The target is the uncharacterized protein YbcV from Escherichia coli.

Target sequence: MAQVAIFKEIFDQVRKDLNCELFYSELKRHNVSHYIYYLATDNIHIVLENDNTVLIKGLKKVVNVKFSRNTHLIETSYDRLKSREITFQQYRENLAKAGVFRWITNIHEHKRYYYTFDNSLLFTESIQNTTQIFPR

Starting nanobody, numbered sequentially along the chain: EVQLVESGGGVVQPGGSLRLSCAASGFINSYYMMYWYRQAAGIERELIARIRFVGFTRYVDSVKGRFTISRDNSENTMYLQMNSLRAEDTGLYYCAARVLDPFTDEQSTYWGQGTLVTVSS

Modelled complex:
């Protein structure tokens, strides 16, 4: 219960001030190993270094994830999000259309892995300037 | 529906090597972490190695440097390479998987039947 409130606040804070450097440092300080973002539900599973998990229920409308492996749409949408041509909501919808079911952000590697429903790896992102790519 | 099947156990001399496999079926659409446990006679089952879906590993001190856990997510198979085996490594080796539900905070743990490793001269 207390851990859910802590992690909700960390995610809410990055949504407000878009300070992703502080976001990742706070996650590390709370012993987070990685988190899993589910595009369909907006849910976040946080996995701790001791393998305990924390679920943060999403608040966004459910989207349907297609049975697709459209890596071109993923790459194009990623570039357009970084250039601010599309919103995060448009990015989320494009990824779902492209077949992304979940992404896994590894806090220590600074990498994000994008998976289909059947766990095929579609795209890997190196996280350096991360102010625009986080669940919001 | 989820099944874990270990293989690769056997009899080996001290200092020898074995490679264990754990084939997983029935949960290809889930996020899961995988584990190797062992159980020697008269002792509780103990965790010896863990590998997360994205490849981060952890080992108990008694096997560090001698055992290597790995996984092939395309084959849904986990491996345990065991080198420099000792008599105290004798036991029944189990794989386990911890599967996260994408919609709730529920988790399920699945166990294999075990594969026997005997280290003796």
């Amino acid at each position: 219960m207390a851990q859910v409130a802590i992690f909700k606040e960390i995610f809410d804070q990055v949504r407000k001030d878009l300070n992703c450097e502080l976001f990742y440092s706070e996650l590390k300080r709370h012993n987070v190993s990685h988190y899993i973002y589910y595009l369909a539900t907006d849910n976040i599973h946080i996995v701790l270094e001791n393998d305990n998990t924390v679920l943060i229920k999403g608040l966004k409308k459910v989207v349907n994830v297609k049975f697709s492996r459209n890596t071109h749409l993923i790459e194009t949408s990623y570039d357009r999000l970084k250039s601010r041509e599309i919103t995060f909501q448009q990015y989320r919808e494009n990824l779902a259309k492209a077949g992304v079911f979940r992404w896994i952000t590894n806090i220590h590697e600074h990498k994000r892995y994008y998976y289909t429903f059947d766990n095929s790896l579609l795209f890997t992102e190196s996280i350096q300037n991360t102010t625009q790519i986080f669940p919001r | 529906e989820v099944q874990l099947v270990e293989s690769g156990g056997g009899v080996v001399q001290p200092g020898g090597s074995l490679r264990l496999s754990c084939a997983a079926s029935g949960f290809i659409n889930s996020y899961y972490m995988m584990y190797w446990y062992r159980q020697a006679a008269g002792i509780e089952r103990e965790l010896i190695a863990r590998i997360r879906f994205v490849g981060f590993t952890r080992y108990v001190d008694s096997v560090k440097g001698r055992f290597t856990i790995s996984r092939d997510n395309s084959e849904n198979t986990m491996y345990l390479q065991m080198n420099s085996l000792r008599a105290e490594d004798t036991g029944l080796y189990y794989c386990a998987a911890r599967v996260l539900d994408p919609f709730t905070d529920e988790q399920s743990t699945y166990w294999g039947q075990g594969t026997l490793v005997t280290v003796s001269s």

All structures and binding effects described here are computed, not measured.

## Step 1: D105V

The starting nanobody is the first baseline. D105V replaces its CDR3 residue Asp105, which rests against target Leu55. The predicted effect is probably negative, so the swap is dropped. Valine still touches Leu55, and that contact does not explain the result.

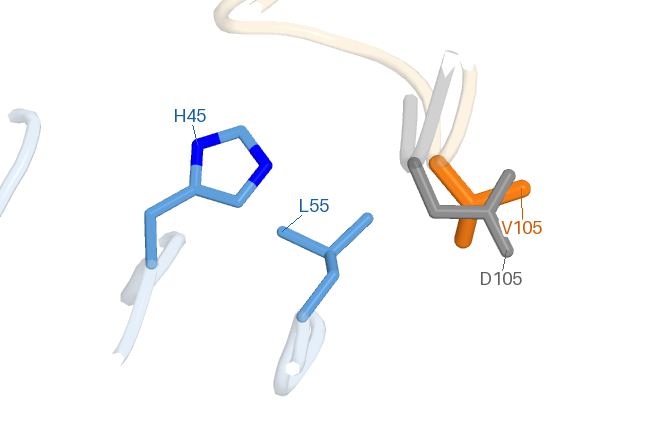
D105V beside target His45 and Leu55, with the old side chain gray, the new one orange and target residues blue. These views use one predicted model apiece and draw its polar contacts as dashes; only those that persist from model to model count as bonds in the text.

## Step 2: R52Y

In CDR2, Arg52 forms salt bridges with target Glu49 and Asp51, lies against His34, and hydrogen-bonds to Ser33 and nearby backbone. R52Y is predicted to strengthen binding and enters the baseline. Tyrosine contacts target Ser33 and His34 and hydrogen-bonds to Asp51, while binder Arg58 takes over the pairing with Glu49. With binder Arg50 also nearby, removing Arg52 may relieve crowding among positive charges.

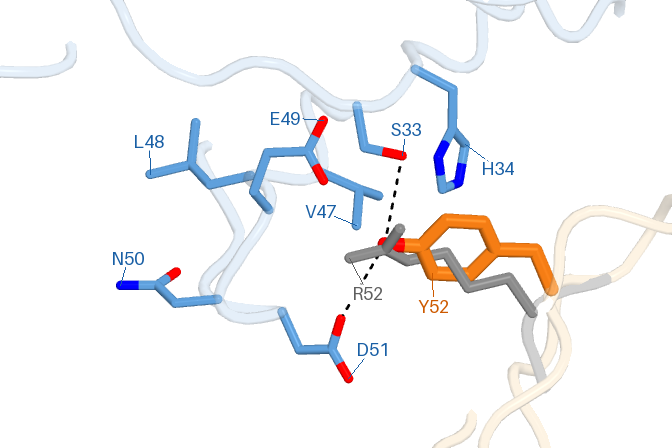
R52Y with target Ser33, His34, Glu49 and Asp51.

## Step 3: R98N

R98N shortens CDR3 residue Arg98, which lies along target Asp51 and hydrogen-bonds to its backbone. The variant ranks lower and is set aside. Asparagine makes no lasting target contact, probably because it lacks arginine's reach, and it offers no positive charge to the acidic Asp51.

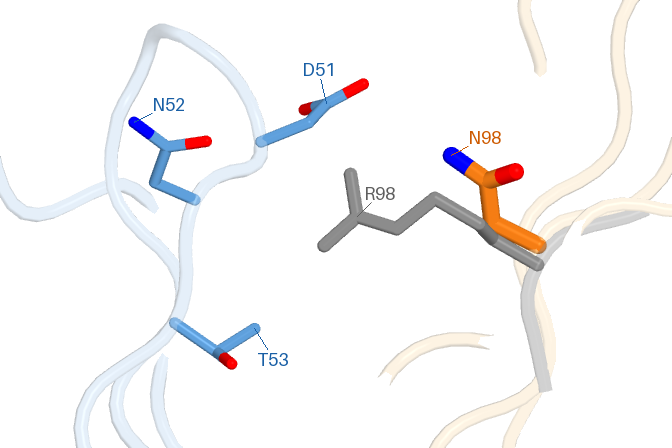
R98N with target Asp51, Asn52 and Thr53.

## Step 4: Y52L

Y52L removes the CDR2 tyrosine that touches target Ser33 and His34 and bonds to Asp51. The swap is predicted to be tolerated but brings no gain, so Tyr52 stays. Of those contacts, leucine keeps only His34. This suggests that the benefit in step 2 owes more to removing arginine than to tyrosine's hydrogen bond.

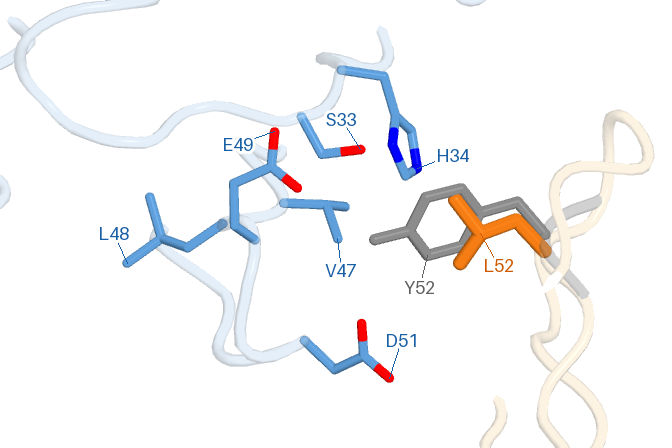
Y52L with target Ser33, His34 and Asp51.

## Step 5: V54D/F56G/F103Y

In CDR2, Val54 contacts target Tyr113 and Tyr115, and Phe56 grazes Ser33 and Asn106. In CDR3, Phe103 meets target Thr41. V54D/F56G/F103Y ranks level with the baseline and is not kept.

Asp54 touches target Ile104 and Tyr113 and hydrogen-bonds to Asn106, while Gly56 has no steady partner. Tyr103 keeps target Thr41 and adds a backbone hydrogen bond with Lys57, but binder Thr104 loses its bond to target His45. Gains and losses may cancel.

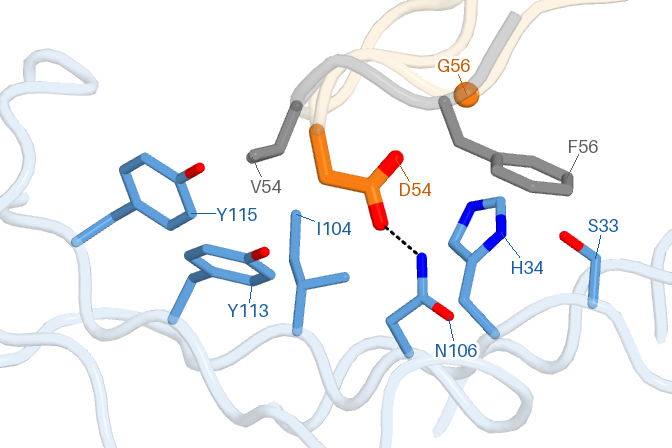
V54D/F56G with target Ser33, Ile104, Asn106, Tyr113 and Tyr115.

## Step 6: Y52T/F103W/T104M

These swaps alter Tyr52, next to target Ser33, His34 and Asp51, and two CDR3 residues: Phe103 on target Thr41, and Thr104, whose backbone bonds to target His45. The predicted effect is neutral, and the baseline stands.

Thr52 retains target His34, and Trp103 spans target Thr41 and Phe101. Met104 loses the hydrogen bond and only skims the surface. The larger ring may offset the losses, although the swaps cannot be judged separately.

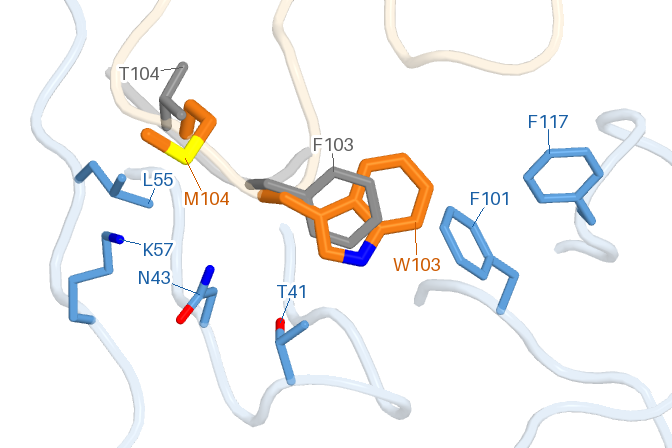
F103W/T104M with target Thr41, Leu55, Lys57 and Phe101.

## Step 7: F53M/F103L

F53M/F103L removes two rings: Phe53 in CDR2, against target Ile104, Tyr115 and Asn119, and Phe103, against target Thr41. Predicted binding is about unchanged, and neither swap is adopted. Met53 still reaches target Tyr115 and Asn119, whereas Leu103 makes only glancing contacts. Neither ring appears essential.

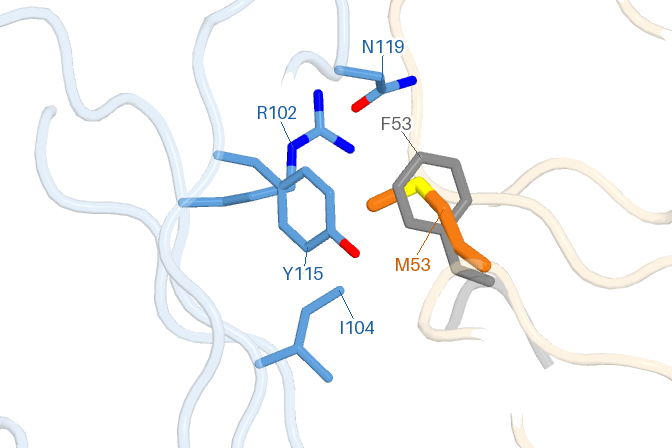
F53M with target Arg102, Ile104, Tyr115 and Asn119.

## Step 8: N29F

CDR1 residue Asn29 touches target Phe117 and makes a backbone hydrogen bond to target Arg102. N29F ranks alongside the baseline, which is retained. Phenylalanine preserves both contacts and adds target Asp118. A backbone bond need not depend on the side chain, which may explain the tolerance.

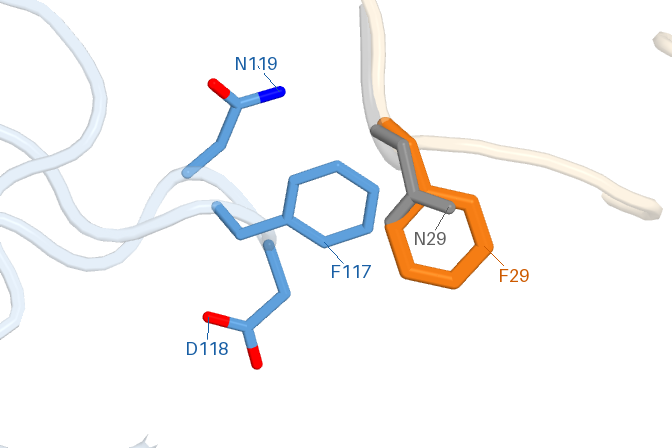
N29F with target Phe117, Asp118 and Asn119.

## Step 9: V54F/L100F

V54F/L100F enlarges Val54, which sits by target Tyr113 and Tyr115, and CDR3 residue Leu100, which touches target His45 and Thr53. The predicted effect is slightly positive, and both swaps join the baseline.

Phe54 spreads across target His34, Ile104, Asn106 and Tyr113, while Phe100 keeps only His45. Broader coverage of the target's strands by Phe54 is a plausible cause, but neither swap is tested alone.

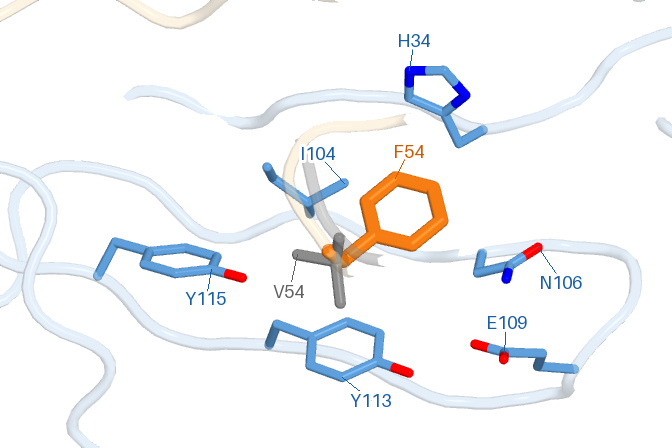
V54F with target His34, Ile104, Asn106 and Tyr113.

## Step 10: F54D/D105L

This pair replaces the Phe54 ring, seated on target His34, Ile104, Asn106 and Tyr113, and Asp105, beside target Leu55. It is predicted to weaken binding and is discarded.

Asp54 keeps only Tyr113 of that patch and lies near the like charge of target Glu109. Leu105 adds contacts with target Asn43 and His45. Lost packing and repulsion may contribute, yet Asp54 is tolerated within step 5. Losing Asp105 may therefore matter too, in line with step 1.

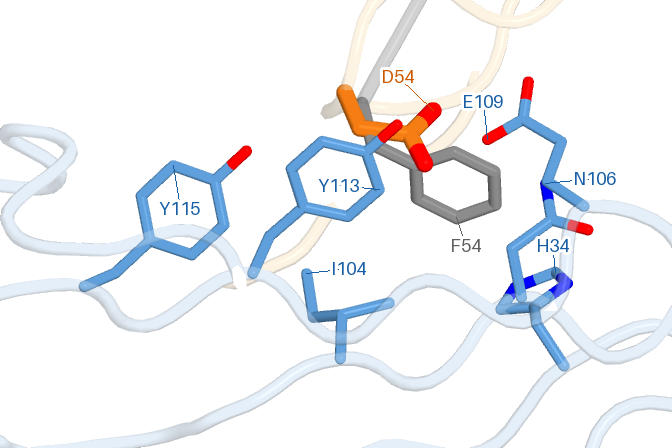
F54D with target His34, Ile104, Glu109 and Tyr113.

## Step 11: I28Y/Y35R/F53D

In CDR1, Ile28 bonds through its backbone to target Asn119, and Tyr35 touches and hydrogen-bonds to target Asp51. In CDR2, Phe53 lies against target Tyr115 and Asn119. I28Y/Y35R/F53D ranks slightly higher and becomes the baseline.

Tyr28 preserves the backbone bond, Arg35 forms a salt bridge with target Asp51, and Asp53 forms another with target Arg102. Better charge matching is the likely reason, though no single swap can take the credit.

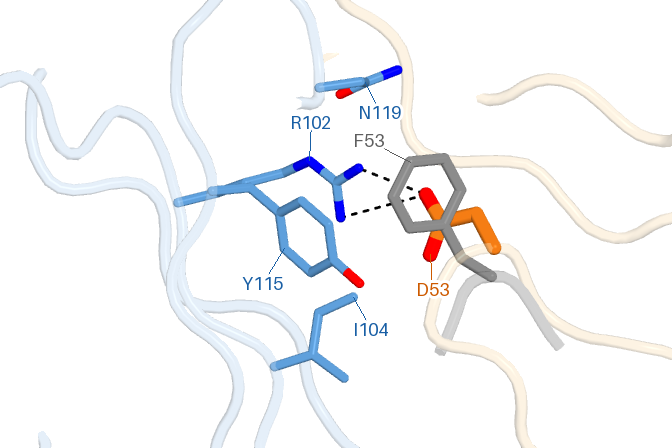
F53D with target Arg102, Tyr115 and Asn119.

## Step 12: Y31D/Y52R/R58K

CDR1 residue Tyr31 hydrogen-bonds to target His34 and nestles among His34, Ile36, Val47 and Ile104. In CDR2, Tyr52 engages target His34 and Asp51, and Arg58 pairs with target Glu49. Y31D/Y52R/R58K is predicted to be severely damaging, so the baseline holds.

The nanobody shifts on the target. Asp31 bonds to target Tyr38 and His45, Arg52 lands near the positive target Arg102, and Lys58 pairs with target Asp51. Removing a ring from a largely hydrophobic patch probably costs an anchor, and restoring Arg52 may add repulsion.

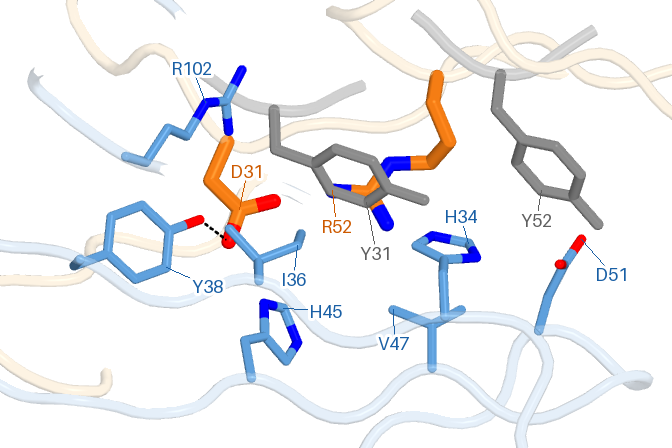
Y31D/Y52R with target His34, Ile36, Tyr38, His45 and Arg102.

## Step 13: M33R/Q107E

Met33 in CDR1 rests on target Val47 and Asp51, while Gln107 in CDR3 brushes target Thr53. The predicted effect of M33R/Q107E is negative, and it is not carried forward.

Arg33 gains a salt bridge to target Asp51, and Glu107 hydrogen-bonds to Thr53. However, binder positions 31 and 33 both lose target Val47. Asp51 already has arginine partners in the baseline, so another may not repay the lost hydrophobic contact.

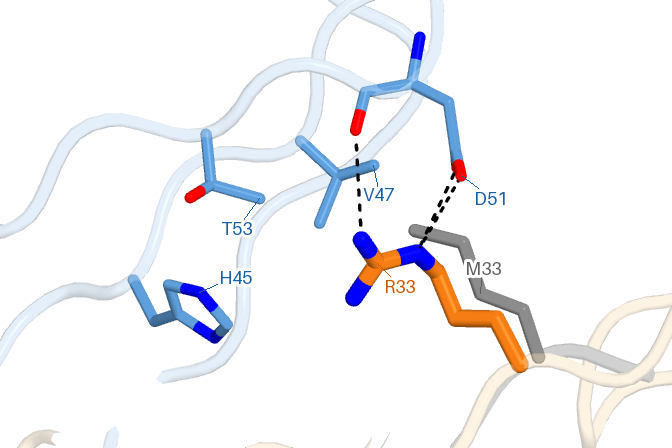
M33R with target Val47, Asp51 and Thr53.

## Step 14: R98N/D101Q

Both swaps fall in CDR3, where Arg98 bonds to the backbone of target Asp51 and Asp101 lightly touches target His45. R98N/D101Q ranks far lower and is rejected.

Asn98 scarcely reaches Asp51, Gln101 remains marginal, and binder Tyr52 loses its hydrogen bond to Asp51. Step 3 points to the loss of Arg98 as a cause, although D101Q may add to it.

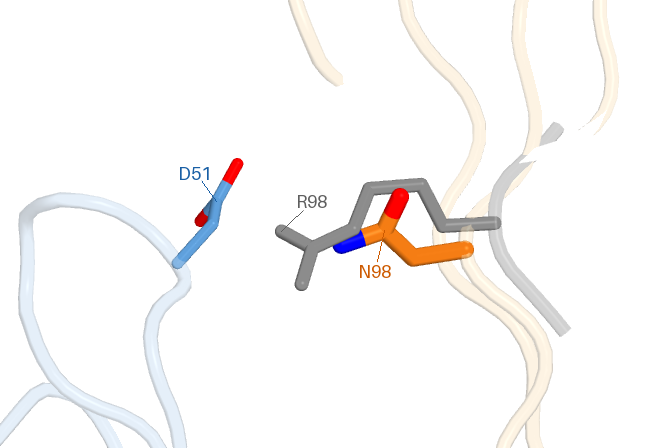
R98N with target Asp51.

## The resulting design

The best design is that of step 11, carrying I28Y/Y35R/R52Y/F53D/V54F/L100F. It ranks far higher than the start, and its interface is predicted with confidence.

Final sequence: EVQLVESGGGVVQPGGSLRLSCAASGFYNSYYMMRWYRQAAGIERELIARIYDFGFTRYVDSVKGRFTISRDNSENTMYLQMNSLRAEDTGLYYCAARVFDPFTDEQSTYWGQGTLVTVSS

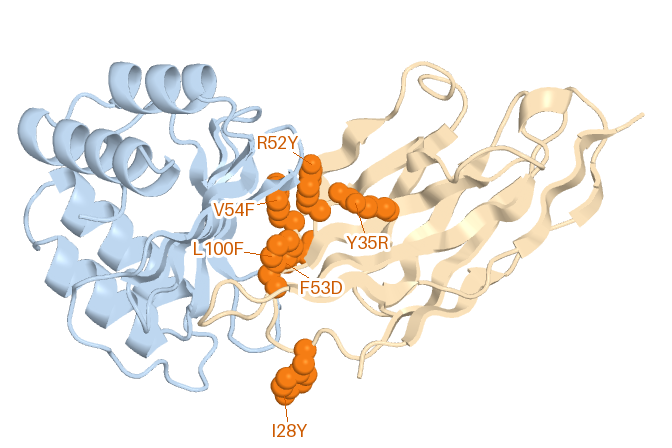
The final complex, with the target pale blue, the binder pale orange and side chains that differ from the start as orange spheres.

## What YbcV wants from a binder

The predictions favor aromatic side chains at binder positions 31 and 54, covering the target's strands around His34 and Ile104, with hydrophobic Met33 against target Val47. They also favor matched charges: binder Arg35 and Arg50 at target Asp51, Arg58 at target Glu49, and Asp53 at target Arg102. These preferences rest on modelled contacts and combined swaps.

Single swaps give firmer support to a long arginine at position 98 and an uncharged residue, such as tyrosine or leucine, at 52. Binder Asp105 is probably worth keeping, while positions 29 and 103 tolerate change.

The predictions argue against shortening Arg98, placing arginine at 52 and, less certainly, placing arginine at 33 or trading the rings at 31 and 54 for aspartate. A new charge appears most useful where it meets an opposite charge without displacing well-seated hydrophobic packing.